Q: The target is a bacterial DUF4867 domain-containing protein, possibly just one domain of it: MSNFDEIKKANPDKTIYDVNSDEFADFGLVYKQYDLSKVTSYMDSQVKIPSDHNDYIPDDETIENDAAIKQIAADVYAGMPISAGPCMGQSTSFSAIEFHQGSEVNITFTDVVMVLGKRQDIHNYEYNAEEHAKLFFVPRGTVFEMYSDTLHYSPCKVDDSGFKAIVMVLQGTNQPLPDGFKATNKMIVKQNKFQMAHAVRTDKIAQGILPGVKGKLIDIKPIQN

The starting design is a 63-residue minibinder: MEFEEAMALLRAVFSDYDPNNDDAFNRLVDKLMSMSRGDLARVFSEMSPVILNYFLRRLRRRR

This is the structural model for those sequences.
Amino acid sequence: MSNFDEIKKANPDKTIYDVNSDEFADFGLVYKQYDLSKVTSYMDSQVKIPSDHNDYIPDDETIENDAAIKQIAADVYAGMPISAGPCMGQSTSFSAIEFHQGSEVNITFTDVVMVLGKRQDIHNYEYNAEEHAKLFFVPRGTVFEMYSDTLHYSPCKVDDSGFKAIVMVLQGTNQPLPDGFKATNKMIVKQNKFQMAHAVRTDKIAQGILPGVKGKLIDIKPIQN
Amino acid sequence: MEFEEAMALLRAVFSDYDPNNDDAFNRLVDKLMSMSRGDLARVFSEMSPVILNYFLRRLRRRR
Repeated sequence: MSNFDEIKKANPDKTIYDVNSDEFADFGLVYKQYDLSKVTSYMDSQVKIPSDHNDYIPDDETIENDAAIKQIAADVYAGMPISAGPCMGQSTSFSAIEFHQGSEVNITFTDVVMVLGKRQDIHNYEYNAEEHAKLFFVPRGTVFEMYSDTLHYSPCKVDDSGFKAIVMVLQGTNQPLPDGFKATNKMIVKQNKFQMAHAVRTDKIAQGILPGVKGKLIDIKPIQN
Repeated sequence: MEFEEAMALLRAVFSDYDPNNDDAFNRLVDKLMSMSRGDLARVFSEMSPVILNYFLRRLRRRR
């Protein structure tokens, strides 16, 4: 039985699509032409999955200089500078949403479930994830782009070992806002980062992040191995 | 307590897409400089190589 079949069985109250299905077309693209063998060896030897939290580095020099990463950067970003780095951890819920100007590319080194939304479904700083979000199983070794208007957050782990991925974004994304920065869009939390949180994220709300993610928290039950 | 406080600061630096928080980074450096060799070794054993390398790179470029 595949991990896709098993994660669906563990979450019978949810509809989980295969990332290669037509349902993903509104959210992004899957790429199958890249040789990931060298960057996979680096991720296997240098990136440990933390056991009880998430870690993220936006700009890992070895990843950014990898031949496959450079090919993806050229093909997707057409000469714009990018940041690439690892994201890894133990997340199981869609407790926030975010988007960026420009696509985000993810490369998976574990199976993950992605919970995705569309920016067009945000109204007056509210987004009902229970009503609108769609769930996608992404097998390890997948290169996928999420369009700029795709709402996303951390990958959800499929099993107890956690998740591990590379994140590619336009350079400057996630950097601190300049001193004295002012704008009317209340979702802005960092350079090129637009975020809202679910009410369960009292830590984010205390930081001033809007509690705009509505509905029952989407929480993925991992498979047991 | 020294270990747990250091790990909380480490998480503040590297979690939730905020690795450039200078205040959290500076507090982490101050905490690590105050720790015993044994406690410091424990913290480093919990860091993956990629996190340690990024920490050391940022420490060299500190402003």

Where do they meet?

A: The site centers on the target's D55, Y56 and I57 strand and nearby loops. Binder F14 pairs its backbone with target Y56, while V50, I51 and Y54 in binder helix 4 gather around target I57. Binder R11 and D16 add salt bridges. All structures and binding effects here are modeled estimates, untested by experiment.

Q: What does R11D+D16L do? Binder R11 pairs with target D52 and hydrogen-bonds to H53, while binder D16 engages target Y153 and K204.

A: It is predicted to bind worse than the start, which remains the reference, meaning the best design so far. No reliable pose emerges. Placing an acid near target D52 and removing one near K204 could both hurt.

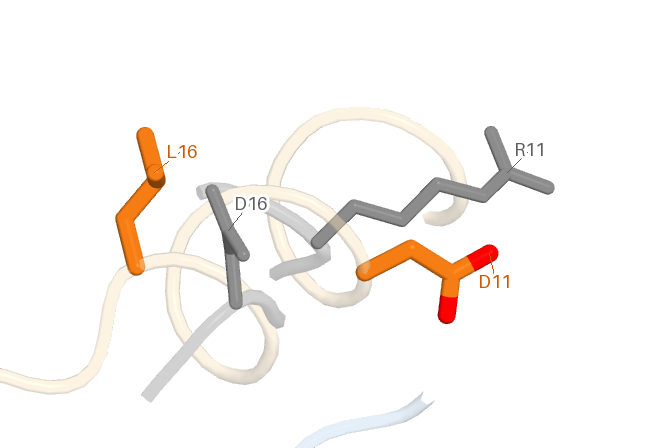
R11D+D16L with the old binder overlaid on the new pose, old side chains gray and new ones orange; target residues, otherwise blue, are too distant to appear. Only one of the repeated predictions is pictured each time, with dashes for its possible hydrogen bonds; only those that persist from model to model count as bonds in the text.

Q: And V13I+S36G? Neither binder residue, in helix 1 and a loop respectively, keeps contact with the target.

A: This variant is inferior by the score and cannot be placed with confidence. The contacts offer no explanation.

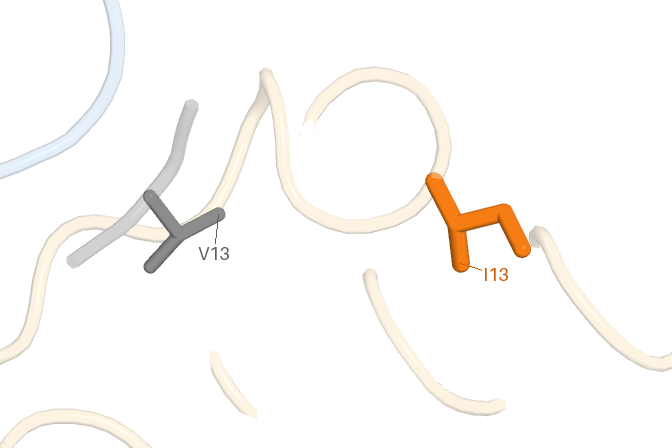
V13I with the old binder overlaid on the new pose and no target residue in range.

Q: How about R11K+R61E? Binder R11 meets target D52 and H53, whereas binder R61 in helix 4 has no regular partner.

A: The pair is computed to be favorable and becomes the reference. Binder K11 keeps the salt bridge and still rests against target H53, without the hydrogen bond, while binder E61 finds no lasting contact. Binder F14, Y17 and P19 gain packing against target D55, Y153 and Y56, respectively. That closer fit may explain the gain, but neither mutation can be credited alone.

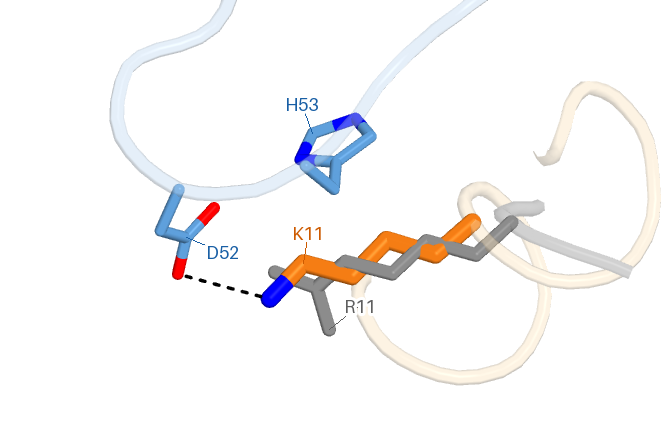
R11K beside target D52 and H53.

Q: What about P19S+V50A? Binder loop residue P19 lies against target Y56 and P58. Binder V50 touches target Q46, V47, I57 and P86, with a backbone hydrogen bond to Q46.

A: The variant is predicted to bind better, and both mutations carry forward. Binder A50 keeps just the backbone bond, and S19 only grazes target P58 and K190. Binder S48 gains packing on target V47 but loses hydrogen bonds, and binder D18 loses its salt bridge to target K190. The contacts do not readily explain the gain; a freer loop or less crowding might.

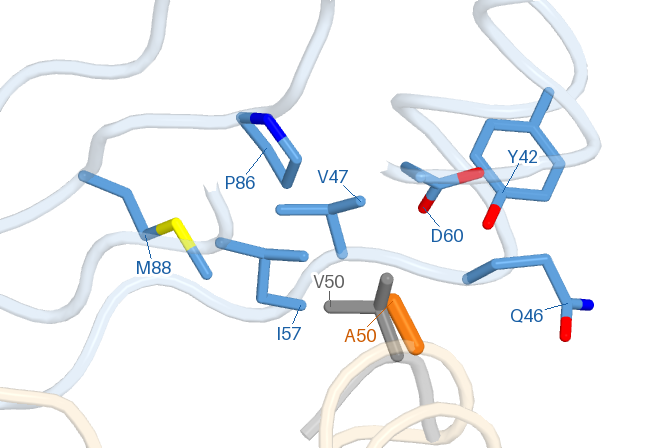
V50A among target Y42, Q46, V47, I57 and P86.

Q: How does S19F+M47D fare? In the binder's loops, S19 brushes target P58 and K190, and M47 brushes target K48.

A: It is computed to be strongly unfavorable. Without a dependable pose, it is unclear whether the added bulk or the new charge is responsible.

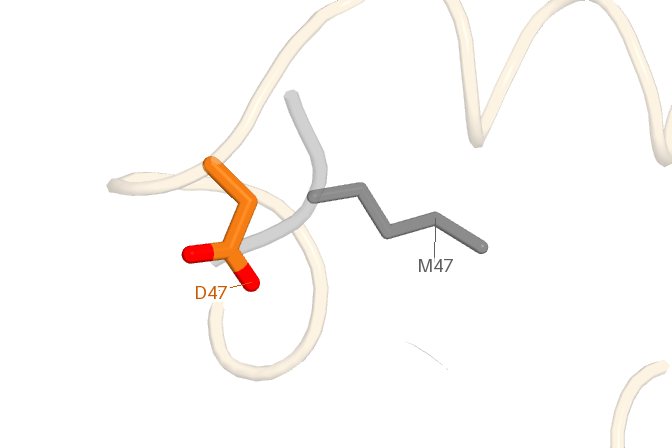
M47D with the old binder superimposed on the new pose and no target residue near enough to draw.

Q: And S48L+P49L? At the start of binder helix 4, S48 touches target V47 and K48, and P49 touches target Q46.

A: This one is far inferior by the score, and its placement is uncertain. Serine followed by proline often starts a helix well, so two leucines may disturb the local shape.

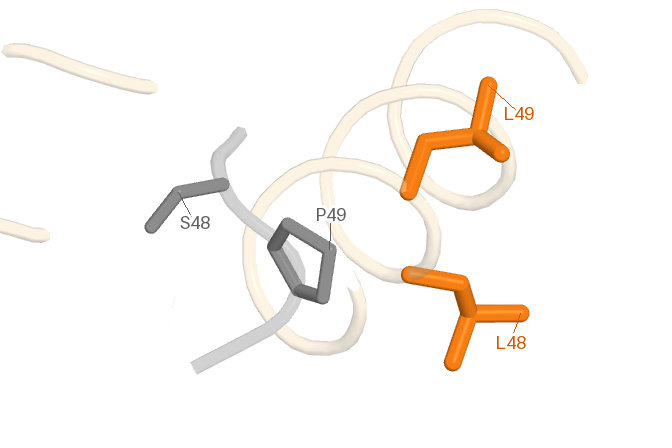
S48L+P49L with the old binder overlaid on the new pose and no target residue within reach.

Q: What happens with Y17D? This binder loop tyrosine leans on target Q207 and hydrogen-bonds through its backbone to target K190.

A: Y17D is superior by the score and joins the reference. The aspartate forms salt bridges with target R201 and K204 and a hydrogen bond to Y153. An acid probably suits this basic patch enough to outweigh the packing lost at target V47 and M88.

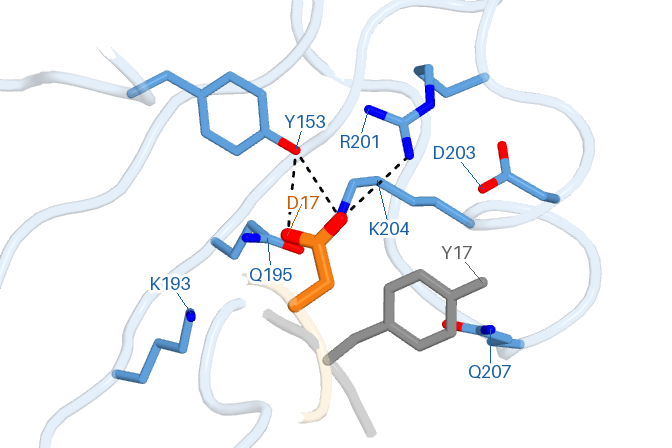
Y17D with target Y153, R201, D203, K204 and Q207.

Q: What of N20Y? In the same binder loop, N20 only skims target P58, N174, Q175 and P176.

A: It is predicted to bind far better, making it the new reference. Binder Y20 settles against target P58, D59, N174 and Q175 and hydrogen-bonds to D59, which also gains packing from binder Y54. The ring seems to span two target loops that asparagine could hardly reach.

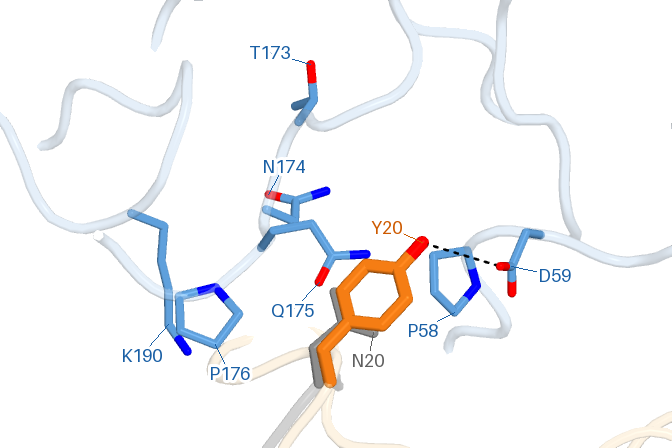
N20Y with target P58, D59, N174, Q175 and P176.

Q: What about Y20G+I51Q? Binder Y20 sits between those loops, and binder I51 rests on target D55 and I57.

A: The combination is computed to be unfavorable. Binder Q51 hydrogen-bonds to target D55 in place of the packing, G20 scarcely reaches target Q175 and P176, and binder D16 and D17 lose hydrogen bonds. Lost packing at either mutated position could be the cause.

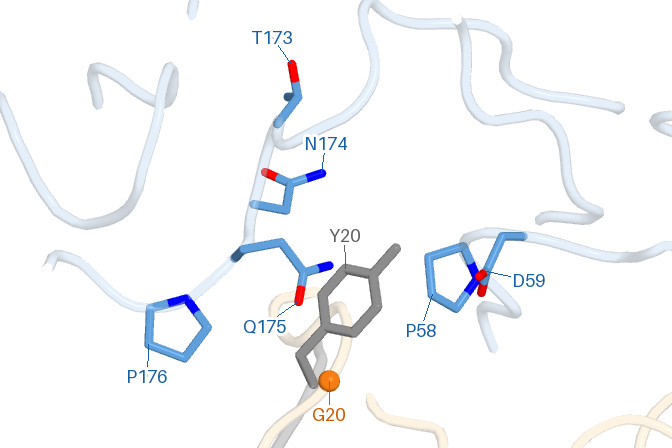
Y20G with target P58, D59, Q175 and P176.

Q: And A50I? Binder A50 makes only its backbone hydrogen bond with target Q46.

A: The variant is predicted to bind worse. Isoleucine keeps that bond and touches target Y42, Q46, V47, I57, D60 and P86, yet binder S19 loses its packing on target Y56, and binder R57 its salt bridge to target E61. Bulk here may shift the binder at the expense of other contacts.

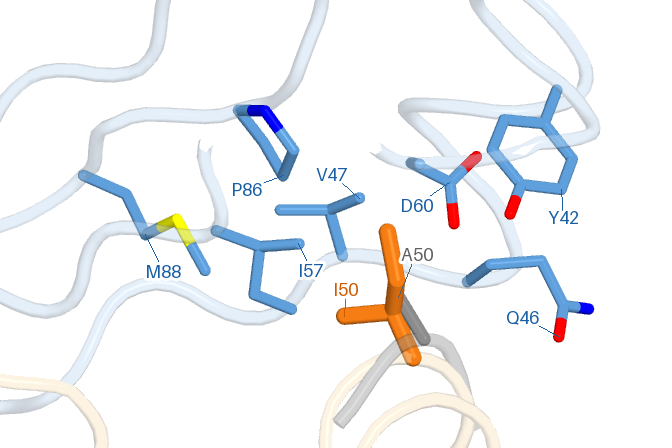
A50I among target Y42, Q46, V47, I57, D60 and P86.

Q: How does Y20R+L56F compare? Binder Y20 contacts target P58, D59, N174 and Q175, while L56 in binder helix 4 has no persistent contact.

A: By the score, it is far inferior to the reference. Binder R20 engages only target Q175, F56 finds no partner, and binder D16 loses its hydrogen bond to target S154. Losing the tyrosine is the likelier cause, though L56F may contribute.

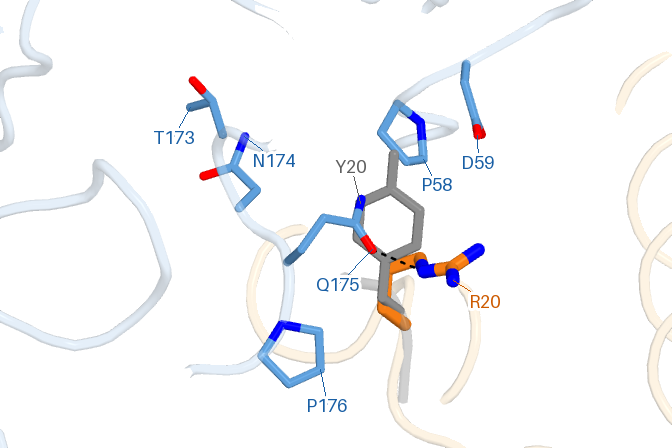
Y20R with target P58, D59, N174 and Q175.

Q: What does D17Y+Y20D do? Binder D17 engages target Y153, R201 and K204, close to the like-charged D203, and binder Y20 links the target's D59 and Q175 loops.

A: It is predicted to bind far worse. Binder Y17 lies against target Y56, while binder D20 touches target P176 and pairs with K190. That new salt bridge apparently cannot replace the old interactions, including those binder D16 loses with target N54 and Y56.

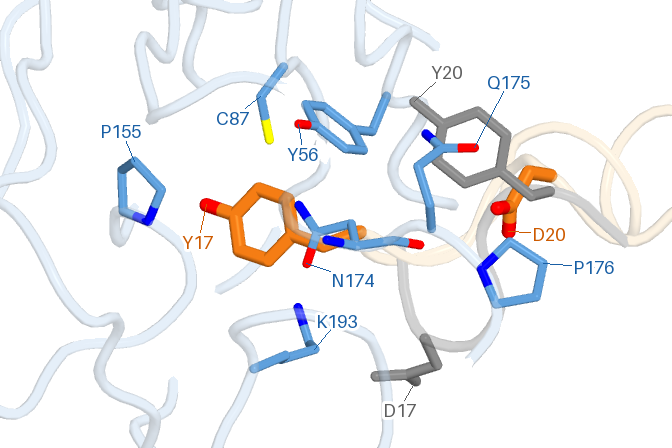
D17Y+Y20D near target Y56, N174, Q175 and P176, with the old binder overlaid on the new pose.

Q: And D17M+Y54F? Binder D17 holds the basic patch, and binder Y54 contacts target I57 and hydrogen-bonds to D59.

A: These mutations are computed to be strongly unfavorable together. Binder M17 rests on target Y153 and S154 without salt bridges, F54 retains only target I57, and binder D16 again loses contacts. The missing polar interactions probably matter, but each mutation's share is unknown.

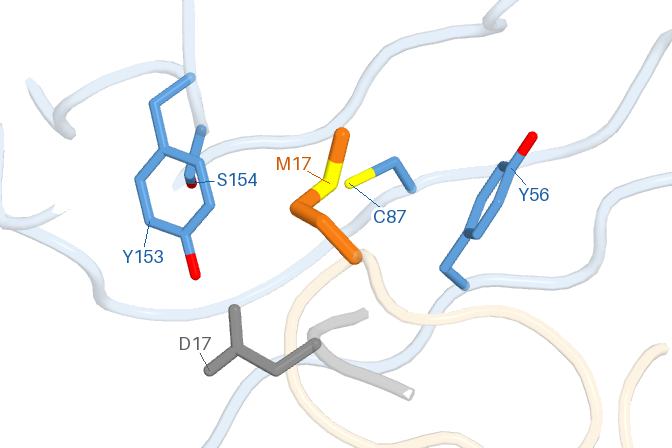
D17M near target Y56, C87, Y153 and S154, with the old binder superimposed on the new pose.

Q: What about Y20H, which changes the binder ring lying against target P58, D59, N174 and Q175?

A: With histidine, the design is predicted to bind far worse. Binder H20 hydrogen-bonds to target Q175 and touches P176 but gives up P58, D59 and N174, and binder D16 loses its bond to target S154. This single mutation suggests that tyrosine's reach and hydroxyl matter beyond simply having a ring.

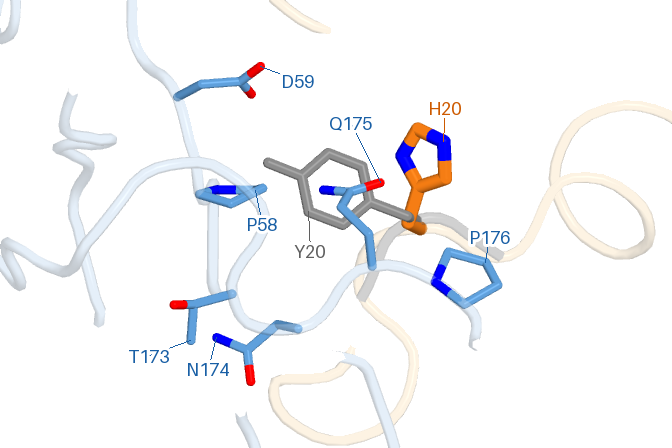
Y20H with target P58, D59, Q175 and P176.

Q: How does Y20G+R57K fare? Binder Y20 spans the two target loops, and binder R57 forms salt bridges with target D59 and E61 and hydrogen-bonds to the D59 backbone.

A: It is far inferior by the score. Binder K57 keeps both salt bridges but not the backbone bond, and G20 merely grazes target P176. Binder D16 and D18 also lose links to target S154 and K190, respectively. The absent tyrosine probably accounts for part of the drop, since every variant replacing it falls behind.

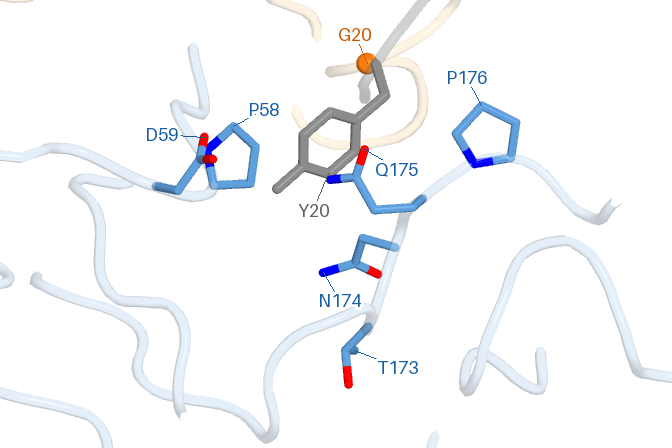
Y20G beside target P58, D59, N174 and P176.

Q: Which design comes out best overall?

A: The one carrying R11K+Y17D+P19S+N20Y+V50A+R61E, which has a confidently modeled interface and is predicted to bind far better than the start: MEFEEAMALLKAVFSDDDSYNDDAFNRLVDKLMSMSRGDLARVFSEMSPAILNYFLRRLRERR

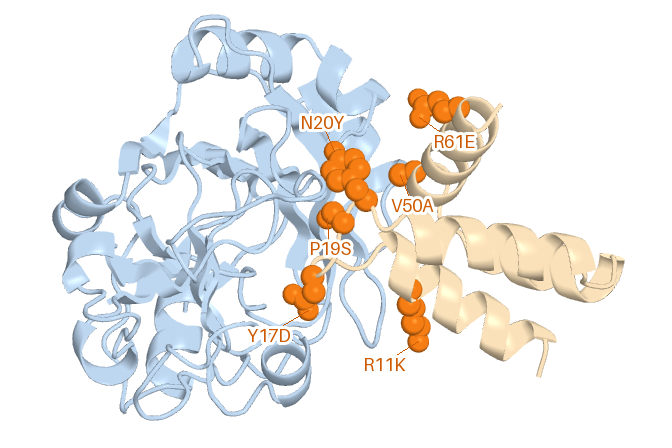
The whole final complex, with the target pale blue, the binder pale orange and side chains that differ from the start as orange spheres.

Q: What does this target want from a binder?

A: The predictions most clearly favor tyrosine at binder position 20, spanning target P58, D59, N174 and Q175, and aspartate at 17, facing target R201 and K204. At binder position 50 they prefer alanine to isoleucine, despite the larger residue's extra contacts.

The favored model also covers target I57 with binder F14, I51 and Y54, hydrogen-bonds binder D16 to target N54 and S154, and pairs binder K11 with target D52 and binder R57 with target D59 and E61. No single mutation isolates those roles.

The predictions argue against replacing binder Y20 or adding bulk at 50. Less certainly, because the evidence comes from paired mutations, they discourage an acid at binder position 11, nonpolar residues at 16 or 17, removing the Y54 hydroxyl, and leucines in place of S48 and P49.